A phenylalanine on a helix of the target sits among the nanobody's loops, touched from both CDR2 and CDR3. The target is protein FAM136A from Eimeriidae, possibly a single domain of it. All structures and binding outcomes described here come from computation, not measurement.

Target sequence: MASLEETAKVFQGKFESMIRDITILSLPMQKKAFQCCVSCFDSHKGEPENIAECIGQCHEPSQAFNRVLQREVEGLQTTIESCQKICFNRIAPKLESASSQREKTALEEEKDACFVQCFNNGIPVIAEISGRLRRRVAN

Starting nanobody: QVQLVESGGGLVQPGGSLRLSCAASRSSIRTQDVGWYRQAPGKERESVASHGIFGSTDYADSVKGRFTISRDNAKNTVYLQMNSLKPEDTAVYYCTTKELKEPYPSWGQGTQVTVSS

Predicted complex (target, then binder):
């Protein structure tokens, strides 16, 4: 069974890979935003306040997508944290009443195994988030 | 754009302890990877510690067991607890944060740590 440290690094790596893939898929949206910005200078020659407003509007689709991405990531963090809190609340009273080092070590191992399960159960959630984000960036 | 302000540096004797703080503003650090780098005179910046958004940590070999990175997302603050300080820990320490899709991290201005008798 992989250690908690190894499992957390695997989870972080899968998450980072998903973010990298989504970032790549969002590059056409960024390109369109900059093409839009260039057009602002043509549409509003000599009108610096109107150019600035136009540029701000050009970036709205990217900003909206980034807000969705942020919300999905915060949801994933909450999911993992809530699972780990359940693990902690189940085991912490037993640790407080443990009378031997052997018992304390066994309880710490049980806590780590519980946290490992939280990460493992979270991996499919990463895939679900990826699917939603891919559909959003395509639309 | 996030702003980072380090504090807690100073002069300390070998074997002593310091706690560095990094207050972030204008953006939440909850969904950002955070870390500490240091740069000693005449040397390149090196990573000291990092803390991922899901709680994973990593440390330079030279500081393992002596330094602990932590964060408080509610206070929007990153910490570096430095124990058993050695003269070779003397450096400017920089707080960093990196947003999810950004290629480059944001950096604080740094805080001087000097370990000397």
């Amino acid at each position: 069974m992989a250690s908690l440290e190894e499992t957390a690094k695997v989870f972080q790596g899968k998450f980072e890979s998903m973010i990298r893939d989504i970032t790549i898929l969002s590059l056409p949206m960024q390109k369109k935003a900059f093409q839009c910005c260039v057009s602002c200078f043509d549409s509003h020659k000599g009108e610096p306040e109107n150019i600035a407003e136009c540029i701000g509007q050009c970036h709205e689709p990217s900003q909206a997508f980034n807000r969705v991405l942020q919300r999905e990531v915060e949801g994933l963090q909450t999911t993992i944290e809530s699972c780990q809190k359940i693990c902690f609340n189940r085991i912490a009273p037993k640790l407080e009443s443990a009378s031997s080092q052997r018992e304390k070590t066994a309880l710490e191992e049980e806590k780590d195994a519980c946290f490992v399960q939280c990460f493992n159960n979270g991996i499919p959630v990463i895939a679900e988030i990826s699917g939603r984000l891919r559909r959003r960036v395509a639309n | 754009q996030v702003q980072l302000v380090e504090s807690g540096g100073g002069l300390v004797q070998p074997g002593g302890s310091l706690r560095l703080s990094c207050a972030a503003s204008r953006s939440s650090i909850r969904t950002q990877d955070v870390g500490w780098y240091r740069q000693a005179p005449g040397k390149e910046r090196e990573s000291v510690a990092s803390h991922g958004i899901f709680g994973s940590t990593d440390y330079a070999d030279s500081v393992k067991g002596r330094f602990t990175i932590s964060r408080d997302n509610a206070k929007n603050t990153v910490y570096l607890q430095m124990n058993s300080l050695k003269p070779e820990d003397t450096a400017v320490y920089y707080c960093t944060t990196k947003e999810l899709k950004e290629p480059y991290p944001s950096w604080g201005q740094g805080t001087q740590v000097t370990v000397s008798s």

Numbering runs sequentially along each chain, without an antibody scheme. That phenylalanine is the target's Phe15, and the binder meets it with Ile53 and Phe54 in CDR2 and Leu100 in CDR3. From CDR1, Arg30 and Thr31 reach a polar stretch of the target between Gln70 and Glu81. Each trial makes one substitution in the reference, the best design so far, which is initially the starting nanobody.

## Trial 1: Phe54Tyr

Phe54Tyr is expected to reduce affinity sharply. The binder's Phe54 rests against the target's Phe11, Phe15, Leu76 and Gln77. Tyrosine keeps these neighbours, adds Ile80 and makes a backbone hydrogen bond with Gln12, while the binder's Ile53 loses its backbone hydrogen bond to Gln77. The added hydroxyl may be costly to bury in such greasy surroundings, despite the extra contacts. Phe54 stays.

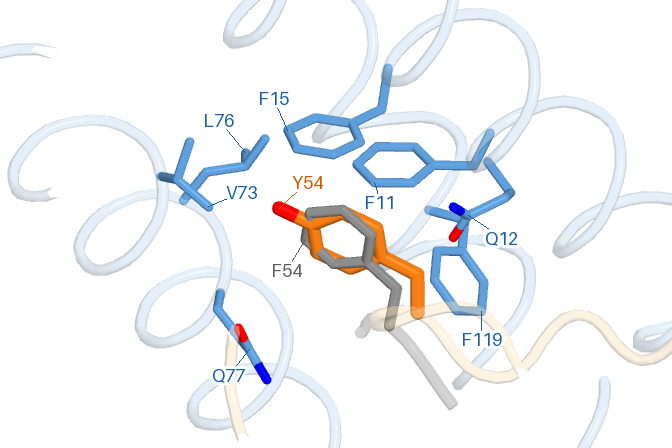
Phe54Tyr, with the old side chain in gray, the new one in orange and target residues, including Phe11, Phe15, Leu76 and Gln77, in blue. These views use one predicted model apiece and draw its polar contacts as dashes; a bond that most other predictions lack is treated as absent in the text.

## Trial 2: Lys101Gly

With Lys101Gly, predicted affinity hardly changes. The binder's lysine lies along the target's Thr23 and Leu69 and hydrogen-bonds to Ser26 and Asn66, whereas glycine only grazes Ile19 and Thr23. Lysine's contacts may barely repay the cost of immobilising a long, charged side chain. The reference is unchanged.

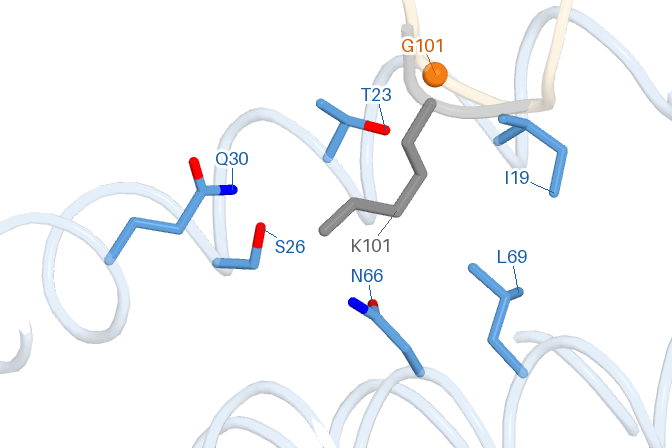
Lys101Gly near the target's Ile19, Thr23, Ser26, Asn66 and Leu69.

## Trial 3: Phe54Ile

The modelled interaction gets much weaker with Phe54Ile. No reliable binding arrangement emerges, so there are no new contacts to read. Isoleucine is hydrophobic, but it probably cannot fill the space that a flat ring occupies between the target's Phe11, Phe15 and Leu76. The substitution is dropped.

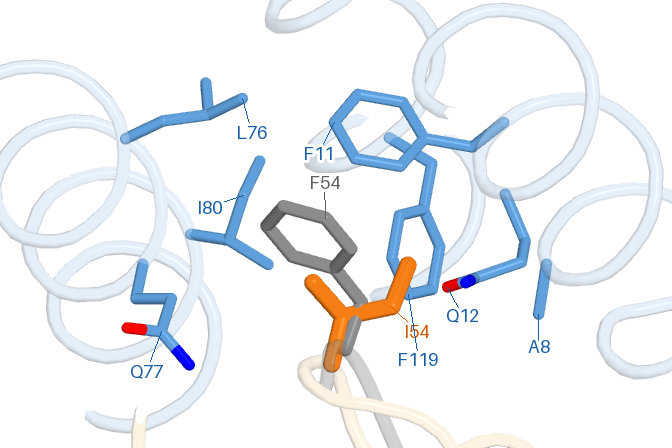
Phe54Ile laid onto the reference pose, beside the target's Phe11, Leu76, Gln77 and Ile80.

## Trial 4: Thr57Ser

Thr57Ser leaves the modelled interaction about as strong as before. The binder's threonine only brushes the target's Lys9, and serine is similarly peripheral to Glu5 and Lys9. A methyl group at the rim seems to matter little, and the reference keeps Thr57.

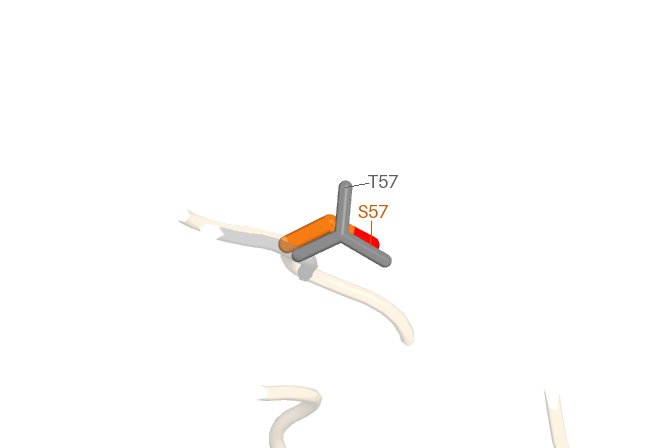
Thr57Ser, with no target residue close enough to be drawn.

## Trial 5: Gly52Pro

Gly52Pro is expected to have little effect on affinity. Proline sits against the target's Gln12, which glycine scarcely reaches. The binder's Phe54 gains a backbone hydrogen bond with Gln12 and its Leu100 picks up the target's Ile19 and Leu69, but Ile53 loses its backbone bond to Gln77. Gains and losses appear to cancel, and Gly52 remains.

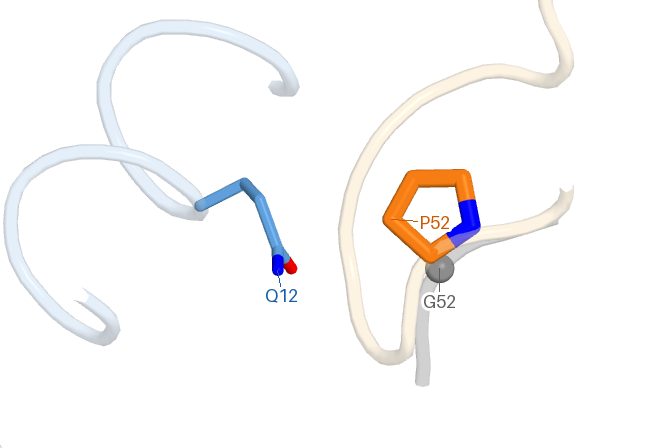
Gly52Pro next to the target's Gln12.

## Trial 6: Ser56Ile

Predicted affinity increases with Ser56Ile. The binder's serine makes only glancing contact with the target's Ala8 and Gln12; isoleucine settles against both and reaches Phe119. Covering this patch with a hydrophobic side chain plausibly explains the gain. It comes even though the binder's Arg30 trades its Glu81 salt bridge and its packing against Gln77 for contact with Glu74. The Ile56 design becomes the reference.

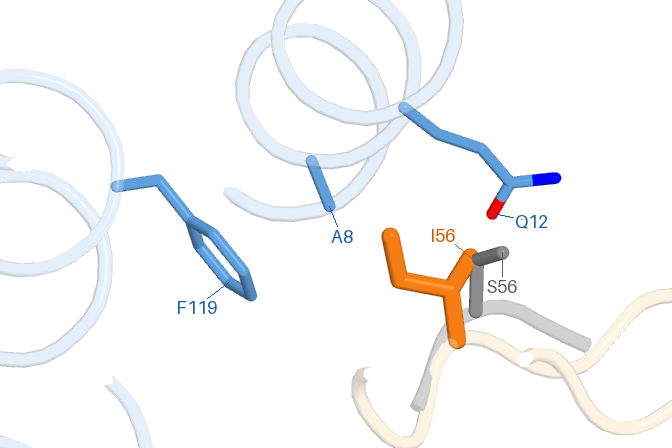
Ser56Ile among the target's Ala8, Gln12 and Phe119.

## Trial 7: Phe54Leu

Phe54Leu brings a large decrease in predicted affinity, and the nanobody cannot be placed on the target with confidence. Leucine branches farther from the backbone than isoleucine, as phenylalanine does, yet it still lacks a broad aromatic face to offer the target's Phe11 and Phe15. Hydrophobicity alone appears insufficient, and Phe54 is retained.

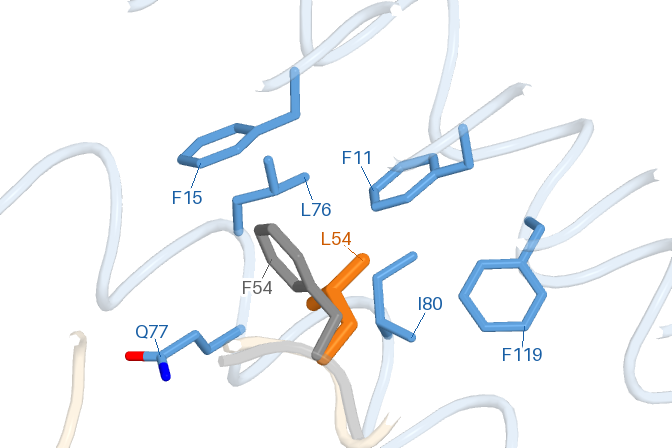
Phe54Leu superimposed on the reference pose, near the target's Phe11, Phe15, Leu76 and Gln77.

## Trial 8: Lys101Thr

Lys101Thr makes the modelled interaction far weaker. Threonine lacks lysine's hydrogen bonds and only skims the target's Ile19, Thr23 and Leu69. The nanobody also shifts, and its Ile56 leaves the target's Phe119. Since glycine was tolerated, lost lysine contacts are an unlikely explanation on their own; threonine's branch beside the backbone may instead disturb CDR3. The reference keeps Lys101.

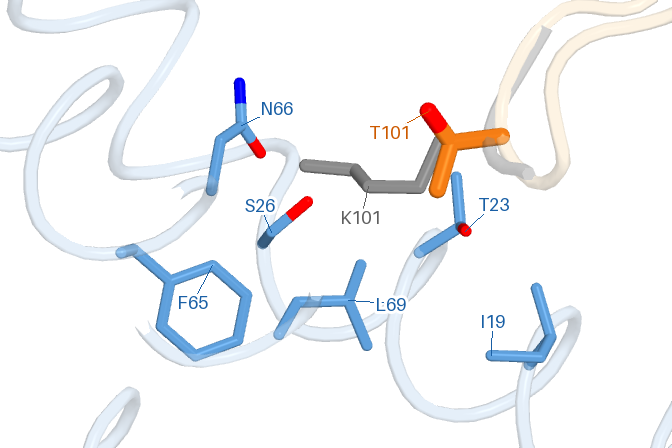
Lys101Thr with the target's Ile19, Thr23, Ser26, Asn66 and Leu69.

## Trial 9: Thr31Gln

Thr31Gln is expected to enhance affinity. Both residues lie against the target's Gln70 and Val73 and hydrogen-bond to Gln70, but the longer glutamine bonds to its backbone. Nearby, the binder's Arg30 now forms salt bridges with the target's Glu74 and Glu81, and Ile53 gains contact with Gln77. The benefit may come from better seating of CDR1 as much as from the new bond. Gln31 joins Ile56 in the reference.

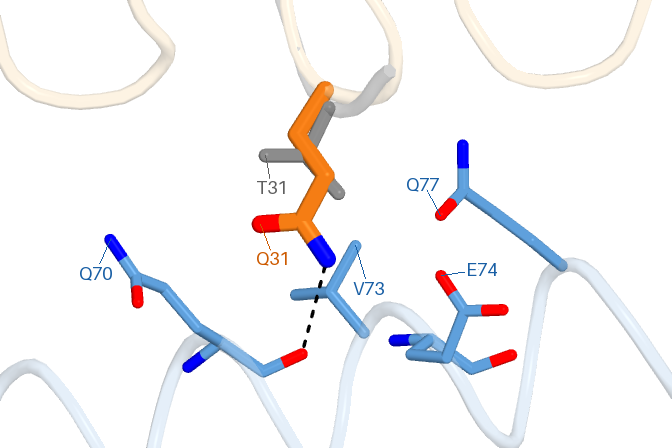
Thr31Gln alongside the target's Gln70, Val73, Glu74 and Gln77.

## Trial 10: Leu100Ser

Predicted affinity holds roughly steady with Leu100Ser. The binder's leucine touches the target's Phe15, Ile19 and Val73, while serine keeps only Ile19. Neighbouring Lys101 also loses its contact with the target's Thr23 and Leu69. The contacts do not explain why this costs so little, a reminder that a residue can touch the target without being essential. Leu100 stays.

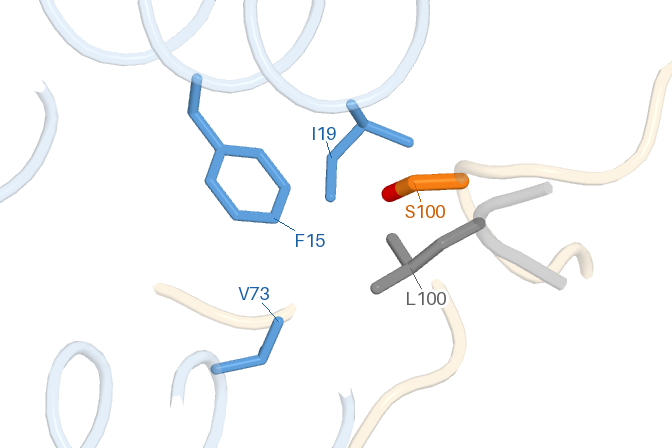
Leu100Ser facing the target's Phe15, Ile19 and Val73.

## Trial 11: Phe54Lys

For Phe54Lys, the modelled interaction gets much weaker, and no trustworthy complex is obtained. Lysine removes the ring and would bring a positive charge toward the target's Phe11, Phe15 and Leu76, which cannot compensate it. Both changes are likely to be unfavourable, so the reference stands.

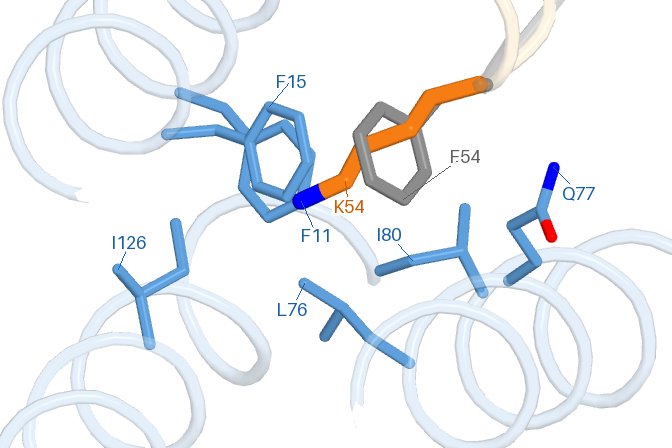
Phe54Lys placed on the reference pose, near the target's Phe11, Phe15, Leu76 and Ile80.

## Trial 12: Phe54Val

Phe54Val is expected to reduce affinity greatly. The nanobody's position on the target is again uncertain. Valine is smaller than isoleucine or leucine and would presumably leave even more of the ring's space empty beside the target's Phe11 and Phe15. It is not carried forward.

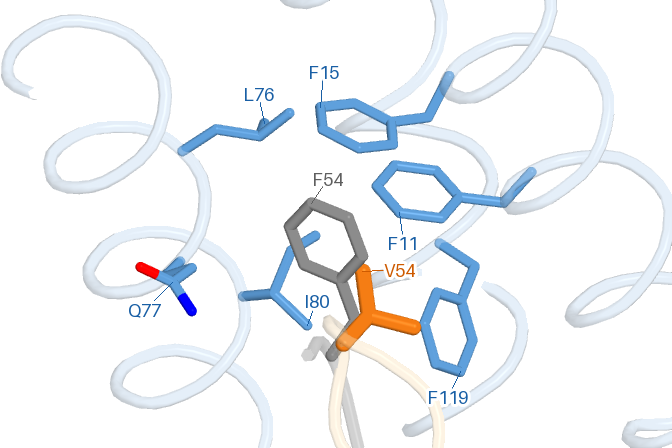
Phe54Val overlaid on the reference pose, with the target's Phe11, Phe15, Leu76 and Gln77.

## Trial 13: Ile53Gly

Predicted affinity decreases steeply with Ile53Gly. The backbone hydrogen bond to the target's Gln77 survives, but the side-chain packing against Phe15 and Gln77 disappears. This suggests that isoleucine's bulk matters in its own right, and glycine may also loosen the loop that presents Phe54. Ile53 is kept.

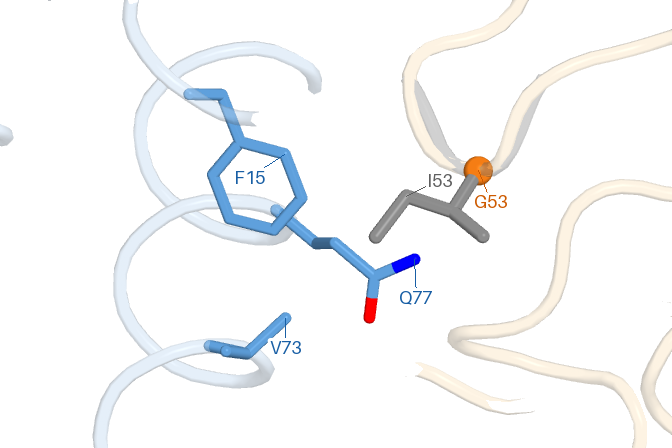
Ile53Gly beside the target's Phe15, Val73 and Gln77.

## Trial 14: Ile56Leu

Ile56Leu weakens the modelled interaction considerably. Leucine keeps the target's Gln12 but exchanges Ala8 and Phe119 for Lys9. The whole nanobody moves, and its Gln31 and Ile53 lose their packing against the target's Gln70 and Gln77, respectively. Because leucine and isoleucine are isomers, the likely cause is shape: this spot seems to suit a branch close to the backbone. Ile56 remains.

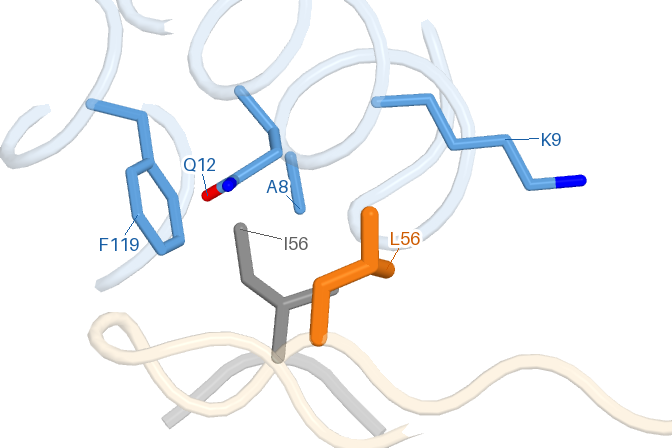
Ile56Leu amid the target's Ala8, Lys9, Gln12 and Phe119.

## Trial 15: Asp33Ala

Asp33Ala causes a large drop in predicted affinity and leaves no dependable model of the complex. The binder's aspartate lies near the target's Glu16, so removing it might have relieved repulsion between like charges. The contacts do not account for the result. Asp33 may help organise the nanobody's own loops, though that is conjecture, and it stays.

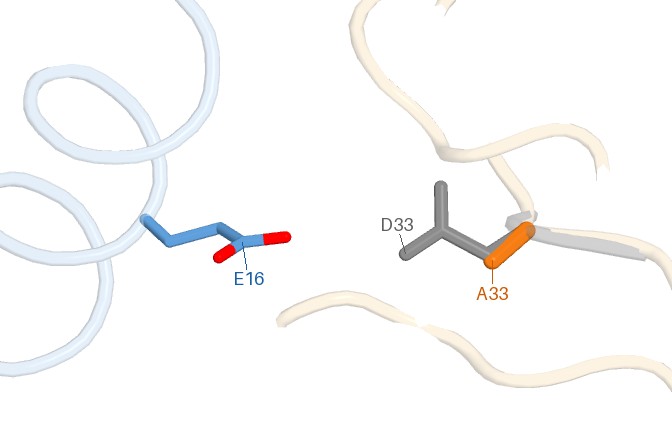
Asp33Ala laid onto the reference pose, near the target's Glu16.

## Trial 16: Ile56Val

With Ile56Val, the modelled interaction is essentially unchanged. Valine holds on to the target's Ala8 and Gln12 but no longer reaches Phe119, so that contact looks dispensable. Valine shares isoleucine's branch at the beta carbon, which supports the shape argument drawn from leucine. The reference retains Ile56.

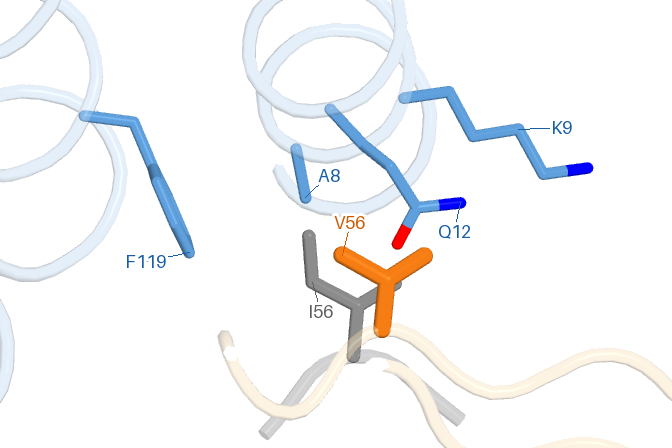
Ile56Val near the target's Ala8, Lys9, Gln12 and Phe119.

## Trial 17: Lys101Gln

The modelled interaction gets stronger with Lys101Gln. In the reference, the binder's lysine lies against the target's Thr23 and Leu69 and hydrogen-bonds to Asn66. Glutamine keeps the Leu69 contact and hydrogen-bonds to Thr23 instead. A neutral amide may be easier to bury here than lysine's charge, and it has reach that glycine lacks without threonine's early branch. Gln101 enters the reference.

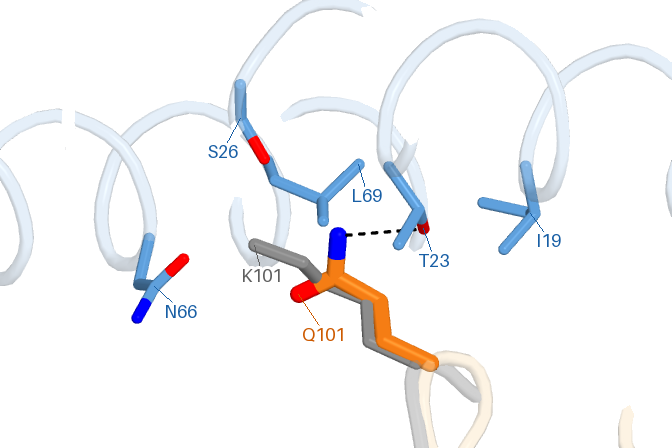
Lys101Gln with the target's Ile19, Thr23, Ser26, Asn66 and Leu69.

## What this target wants from a binder

The best design overall carries Thr31Gln, Ser56Ile and Lys101Gln. Its predicted affinity is far higher than that of the starting nanobody, and its interface is modelled with confidence.

Final nanobody: QVQLVESGGGLVQPGGSLRLSCAASRSSIRQQDVGWYRQAPGKERESVASHGIFGITDYADSVKGRFTISRDNAKNTVYLQMNSLKPEDTAVYYCTTKELQEPYPSWGQGTQVTVSS

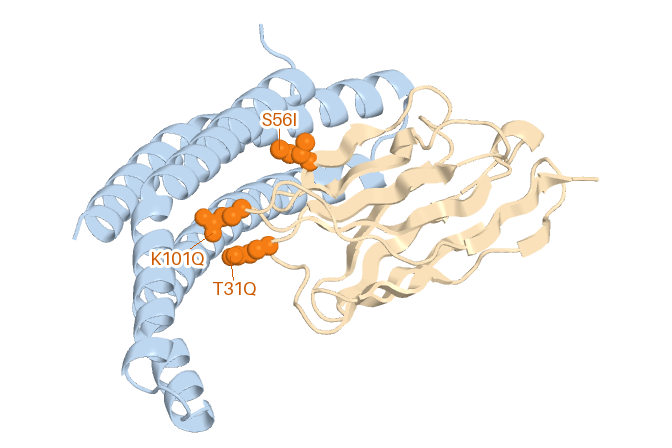
The whole final complex, with the target in pale blue, the binder in pale orange and the side chains that differ from the start as orange spheres.

The predictions favour an interface built around CDR2. Binder position 54 calls for phenylalanine against the target's Phe11, Phe15, Leu76 and Gln77. Position 53 favours isoleucine's hydrophobic bulk over Phe15, and position 56 a beta-branched hydrophobic residue, isoleucine or valine, against Ala8 and Gln12.

On either side, the predictions favour glutamine: at binder position 31 it bonds to the backbone of the target's Gln70, and at 101 to Thr23. The binder's Arg30 pairs with Glu74 and Glu81, although its contribution was never tested by substitution. Positions 52, 57 and 100 each tolerate the one alternative tried.

The predictions argue against tyrosine, lysine or aliphatic side chains at binder position 54, glycine at 53, leucine at 56 and threonine at 101. They also favour keeping Asp33 over alanine, despite its like-charged neighbour on the target.